# Side-chain changes in a minibinder against a DUF4258 protein

The target is a DUF4258 domain-containing protein from Actinomycetes.

Target sequence: MCRTLVAGVEWTRSADKHGVPREDALYAMMHADVSSEIDGEPGEQTIVYVGHPHGQTERYLEVIAAHRPPRTIVIFHVMPLTGQFRYLLHEGEAQ

Starting binder: MKYVVLGRLKSVRAARRAMRILKDRGFKGLYKIEERPKGVNLLAWYEEDDDADALYMFVLDNEELMRAAKYVYVREVNYLPDNLLQ

Computed backbone of the complex, before any changes:
Amino acid sequence: MCRTLVAGVEWTRSADKHGVPREDALYAMMHADVSSEIDGEPGEQTIVYVGHPHGQTERYLEVIAAHRPPRTIVIFHVMPLTGQFRYLLHEGEAQ
Amino acid sequence: MKYVVLGRLKSVRAARRAMRILKDRGFKGLYKIEERPKGVNLLAWYEEDDDADALYMFVLDNEELMRAAKYVYVREVNYLPDNLLQ
Repeated sequence: MCRTLVAGVEWTRSADKHGVPREDALYAMMHADVSSEIDGEPGEQTIVYVGHPHGQTERYLEVIAAHRPPRTIVIFHVMPLTGQFRYLLHEGEAQ
Repeated sequence: MKYVVLGRLKSVRAARRAMRILKDRGFKGLYKIEERPKGVNLLAWYEEDDDADALYMFVLDNEELMRAAKYVYVREVNYLPDNLLQ
């Protein structure tokens, strides 16, 4: 897996698979409307983020990242929002 | 190597049912059931990217599986899990 050198962020091949520009995925993650912890590998904190790819759209992306101590973030899933995570936008209390 | 996670099923029985559905449809990954504090995870490992992606797409389109699991995702890794050598 090739490490991307943007502020400790690494990208898997899977993160690029759906053709979402990395800058859009980063924006969605950094400005997420909601996020939630999901189960991932031990020793990491895995978080799904739901946010917009930029400030001029109502489209949503879902971005999943593993936060590895001390400061590494591995983005491994990026695609347009699917039905499975849409509930995060409706509940507001899902954390 | 990739694996697919069906996350936070309500019980081991639910995970075994999900696994049976997948196996009956011909998805021959190396399966593991993993009990966690918030639910049970079903994992399926594949050497071939296309096989993992096909399982993922099948799960997303399957109403029964998506009612049973809270979410599904694919993770790419470059290591061999200890208990999947069978």

All structures and binding outcomes here are computed predictions, with no experiment behind them.

## K to F at position 2

Q: Binder K2, in strand 1, lies near the target's K17, another positive charge. Does the F2 candidate retain, exceed or fall short of the starting design's predicted binding?

A: It exceeds it, and F2 is carried forward. F2 only grazes target R13, while binder D49 gains a salt bridge to target K17. Binder Y56 loses contact with target H77, and binder E76 loses hydrogen bonds to the target backbone. Relief of charge repulsion probably outweighs these losses.

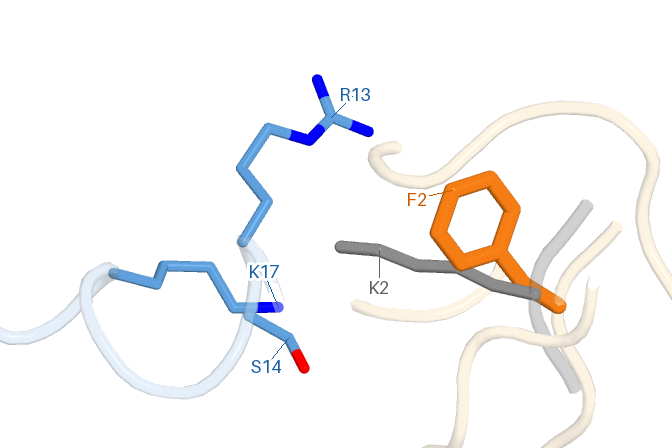
K to F at position 2, with the old side chain gray, the new one orange, and target R13, S14 and K17 blue. In every panel, a dashed line is a polar contact in that particular model; some don't hold up in repeat predictions, and the text doesn't count them.

## R to Y at position 8

Q: Binder R8, in strand 1, hydrogen-bonds to the target's E37 backbone and forms a salt bridge with its D39. Is tyrosine's effect on predicted affinity positive, negative or null?

A: Negative, so R8 stays. Y8 rests against target D39 and hydrogen-bonds to it, binder R36 takes over the salt bridge, and binder Y56 regains target H77. These contacts do not explain the decline.

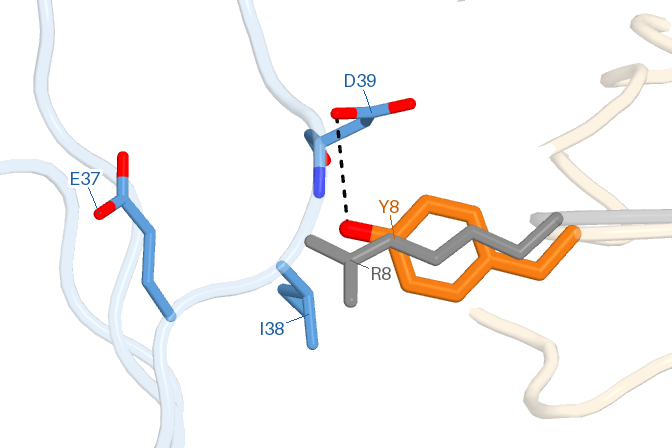
R to Y at position 8, with target E37, I38 and D39.

## V to R at position 5

Q: Binder V5, in strand 1, has no lasting contact with the target. How would arginine change the modelled interaction?

A: It would strengthen it, and R5 is kept. It lies against target D39 and G40 and forms a salt bridge with target E41. A long, positive side chain likely suits this acidic loop.

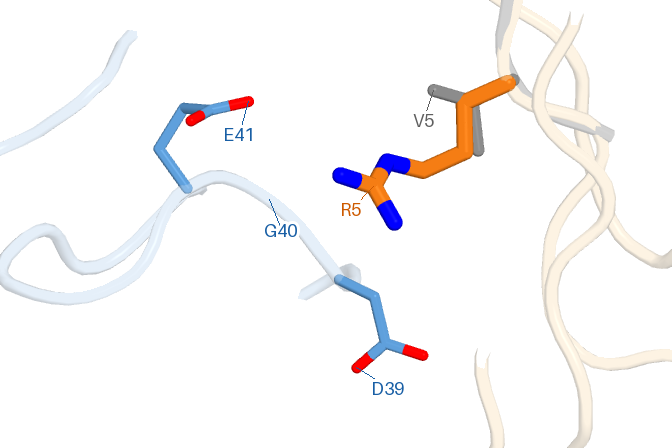
V to R at position 5, with target D39, G40 and E41.

## Y to M at position 56

Q: Binder Y56, in helix 2, touches target H77 in the best design so far. Does methionine retain, exceed or fall short of that design's predicted binding?

A: It exceeds it, and M56 is carried forward, still touching H77. Binder D49 gains contacts with target S14 and K17, and binder D50 replaces D53 in a salt bridge to K17. Binder R5 loses its bridge to target E41. The flexible methionine may let the helix settle more favorably.

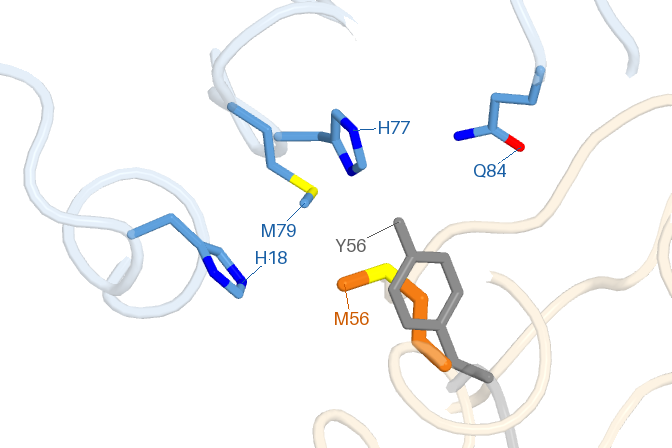
Y to M at position 56, with target H18, H77, M79 and Q84.

## W to Y at position 45

Q: Binder W45, in strand 3, makes no consistent target contact. Is tyrosine's effect on computed affinity positive, negative or null?

A: Essentially null, so W45 stays. Binder R5 regains its bridge to target E41, but Y45 also stays clear of the target, probably explaining the tolerance.

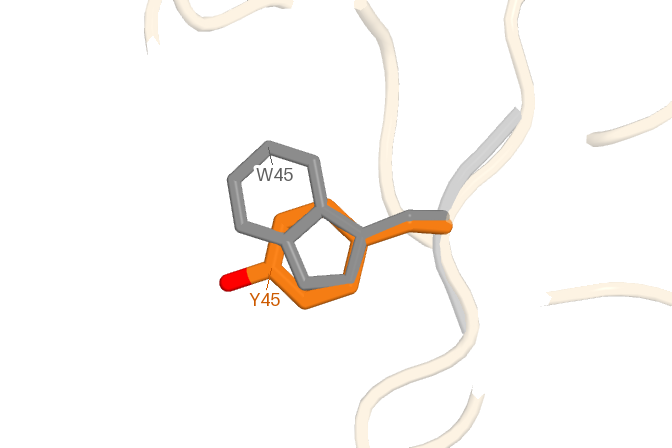
W to Y at position 45, with no target residue near enough to draw.

## Y to V at position 73

Q: Binder Y73, in strand 4, nestles against target I38, I64 and F76 and hydrogen-bonds to the target's D39 backbone. How would valine change the predicted interaction?

A: It would weaken it, so Y73 stays. V73 only brushes that hydrophobic patch and loses the hydrogen bond. Valine seems too short to fill the site, and new contacts from binder R5, R8 and L60 do not compensate.

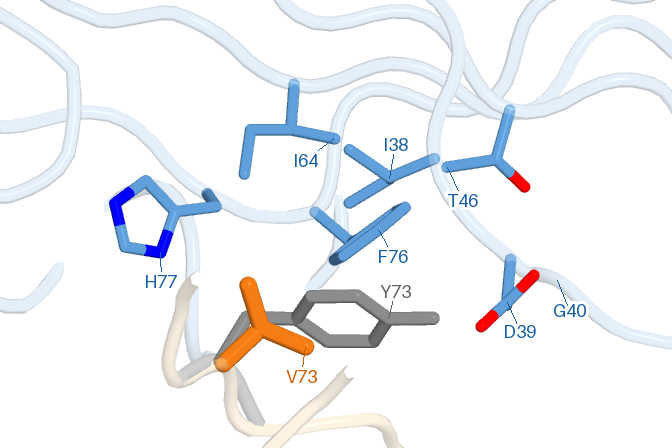
Y to V at position 73, with target residues including I38, D39, I64 and F76.

## E to F at position 76

Q: Binder E76, in strand 4, contacts target R13 and S14 in the starting design but now has no regular partner. Does phenylalanine retain, exceed or fall short of the predicted binding of the best design so far?

A: It roughly retains it, and is not adopted. F76 finds no partner either, so there is probably little to gain or lose.

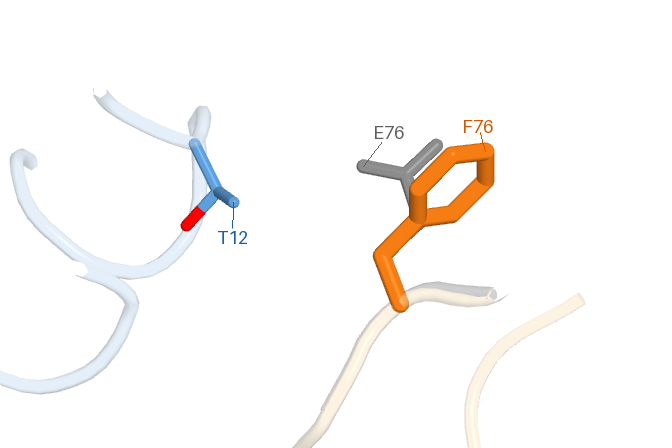
E to F at position 76, with target T12.

## N to D at position 62

Q: Binder N62 sits in a loop, without sustained target contact. Is aspartate's effect on predicted affinity positive, negative or null?

A: About null, and N62 remains. D62 is likewise unengaged, its charge presumably too distant to matter.

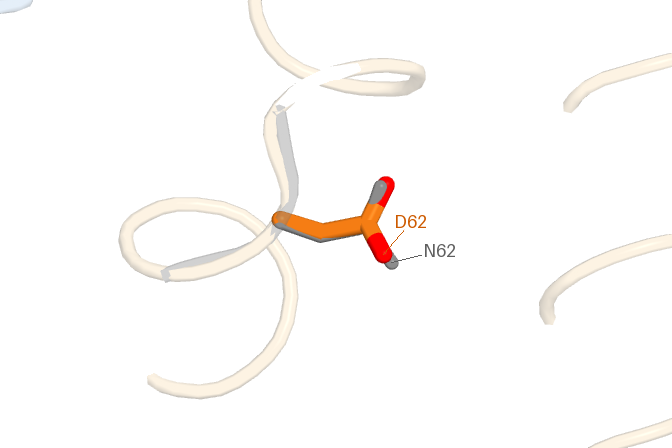
N to D at position 62, with no target residue near enough to draw.

## D to S at position 53

Q: Binder D53, in helix 2, leans on the target's K17 and hydrogen-bonds to its H18. How would serine change the modelled interaction?

A: It likely wouldn't, so D53 stays. S53 still touches K17 and hydrogen-bonds to it in place of H18, apparently an even trade.

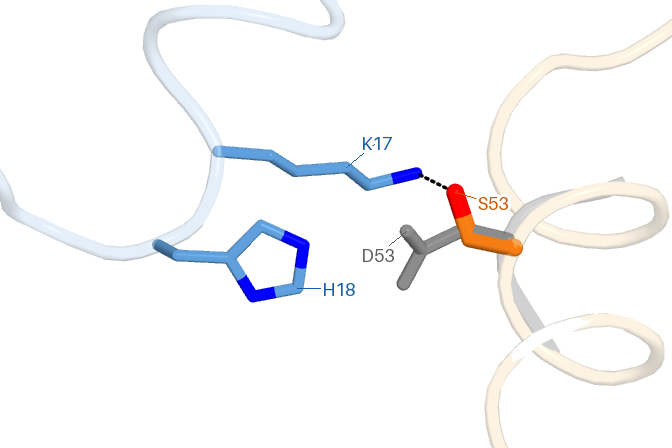
D to S at position 53, with target K17 and H18.

## L to H at position 60

Q: Binder L60, in helix 2, sits against target M79 and Q84. Does histidine retain, exceed or fall short of the predicted binding of the best design so far?

A: It falls short, so L60 stays. H60 touches target T82 and Q84 but leaves M79, and binder M56 loses target H77. The polar ring is probably a poorer match than leucine for the hydrophobic M79.

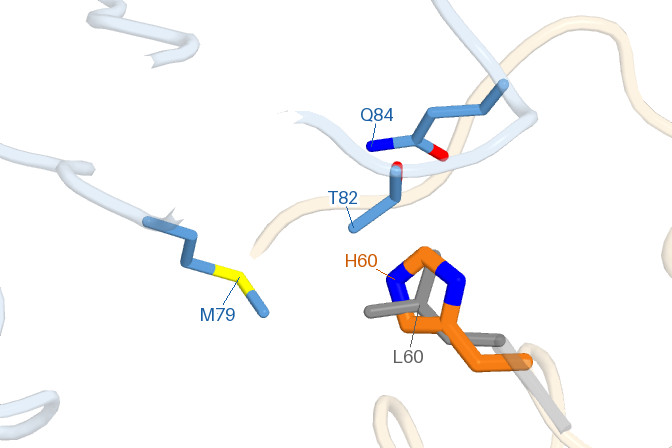
L to H at position 60, with target M79, T82 and Q84.

## V to A at position 72

Q: Binder V72, in strand 4, hydrogen-bonds through its backbone to target Q84. Is alanine's effect on computed affinity positive, negative or null?

A: Effectively null, and V72 remains. The bond survives, likely because it needs no particular side chain, and binder R5 pairs with target E41 again.

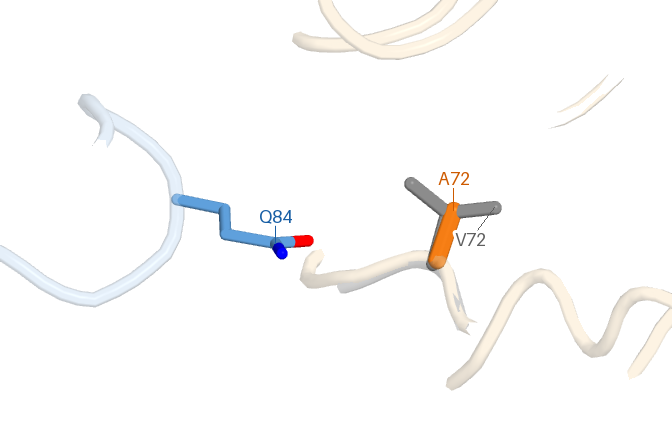
V to A at position 72, with target Q84.

## V to N at position 77

Q: Binder V77, in strand 4, rests on target E41. How would asparagine change the predicted interaction?

A: It likely wouldn't, so V77 stays. N77 only skims E41 and binder Y79 lets go of it, while binder R5 gains a salt bridge to it. These shifts may cancel.

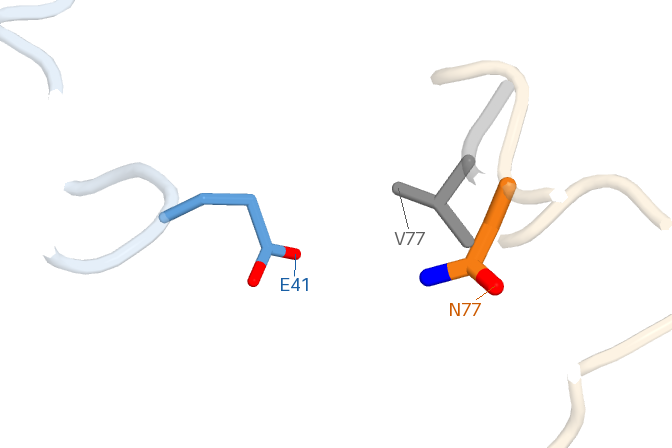
V to N at position 77, with target E41.

## R to D at position 8

Q: Binder R8, in strand 1, now only hydrogen-bonds to the target's E37 backbone. Does aspartate retain, exceed or fall short of the predicted binding of the best design so far?

A: It roughly retains it, and is not adopted. D8 disengages, while binder K38 bonds to that backbone and binder R36 pairs with target D39. Positive charge at position 8 thus appears dispensable here. Tyrosine's poorer result may reflect its bulk, or the absence of binder R5 in that candidate.

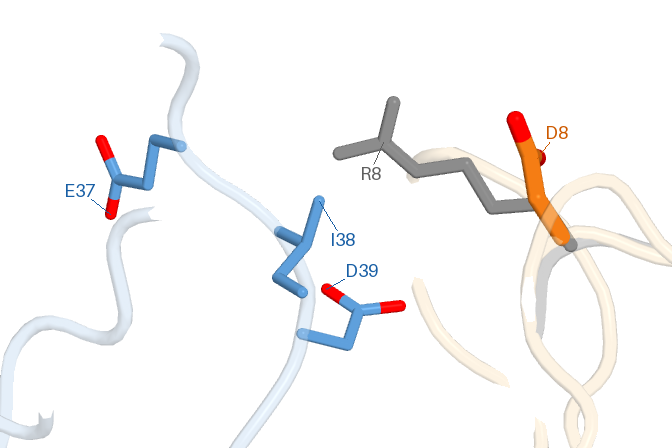
R to D at position 8, with target E37, I38 and D39.

## Y to F at position 71

Q: Binder Y71, in strand 4, lies against target I38 and F85 and hydrogen-bonds to the target's D39 backbone. Is phenylalanine's effect on predicted affinity positive, negative or null?

A: About null, so Y71 stays. F71 loses the hydrogen bond but touches all of those residues, and binder R8 and N41 gain contacts with target D39. The hydroxyl seems optional.

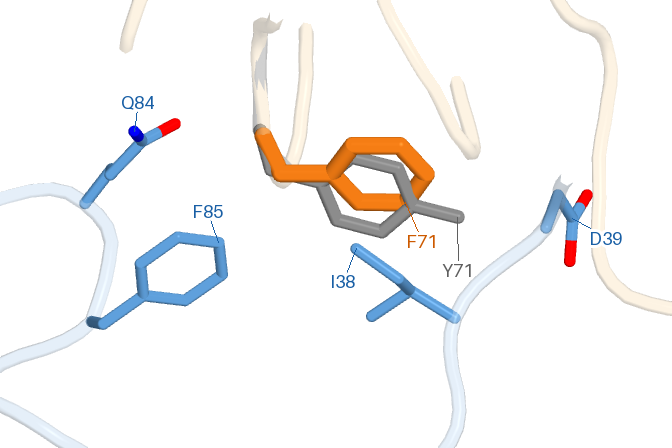
Y to F at position 71, with target I38, D39, Q84 and F85.

## V to I at position 72

Q: Binder V72 offers target Q84 a backbone hydrogen bond from strand 4. How would isoleucine change the modelled interaction?

A: It likely wouldn't, and V72 remains. The bond persists, and binder Y71 adds one to target D39. As with alanine, the backbone appears to do the work.

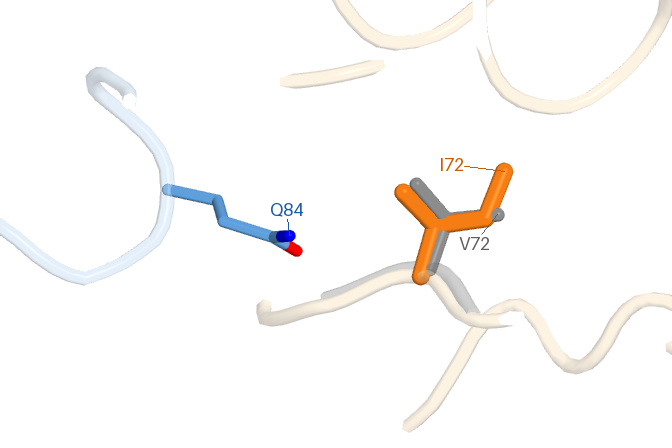
V to I at position 72, with target Q84.

## Y to T at position 71

Q: From strand 4, binder Y71 contacts the target's I38, F85 and D39 backbone. Does threonine retain, exceed or fall short of the predicted binding of the best design so far?

A: It roughly retains it, so Y71 stays. T71 keeps I38 and F85, although it and binder R36 lose contact with D39. New salt bridges from binder R5 and R8 may compensate. Even the ring seems unnecessary.

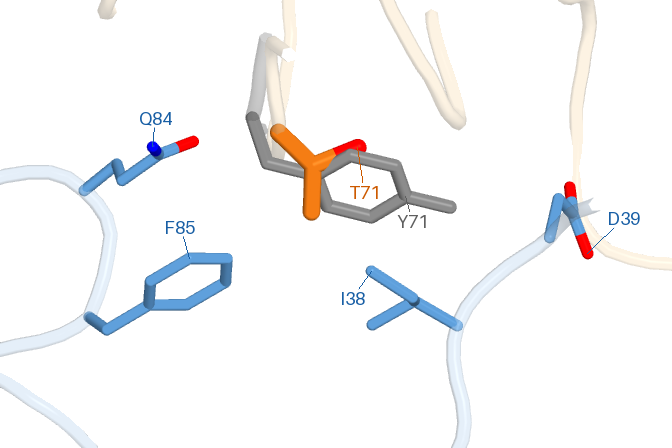
Y to T at position 71, with target I38, D39, Q84 and F85.

## What the predictions favor

The best design overall carries K to F at position 2, V to R at position 5 and Y to M at position 56. It ranks far above the start in predicted binding, and its interface is modelled with confidence.

Final binder: MFYVRLGRLKSVRAARRAMRILKDRGFKGLYKIEERPKGVNLLAWYEEDDDADALMMFVLDNEELMRAAKYVYVREVNYLPDNLLQ

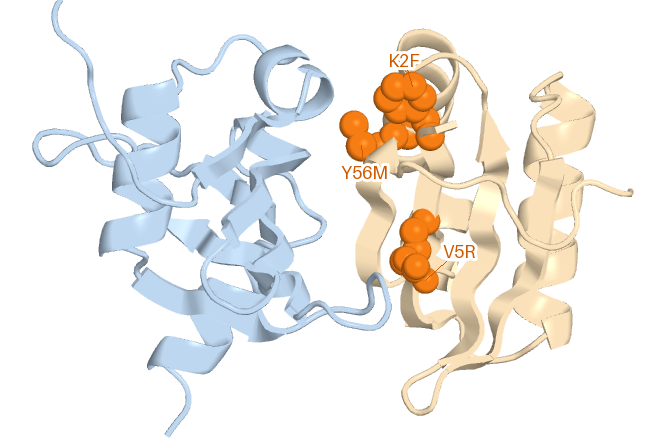
The final complex, with the target pale blue, the binder pale orange and side chains that differ from the start as orange spheres.

The predictions favor a large side chain such as tyrosine at binder position 73, covering target I38, I64 and F76. In helix 2 they favor nonaromatic hydrophobic residues, with M56 against target H77 and L60 against target M79.

They also favor complementary charge: binder R5 beside the target's acidic D39 to E41 loop, and an uncharged position 2 near target K17, which pairs with binder D49 and D50. Binder position 72 contributes through its backbone, and positions 45, 53, 62, 71, 76 and 77 tolerate the changes tried.

The predicted liabilities in the binder are positive charge near target K17, a short side chain at 73, a polar ring at 60, and tyrosine at 8 or 56.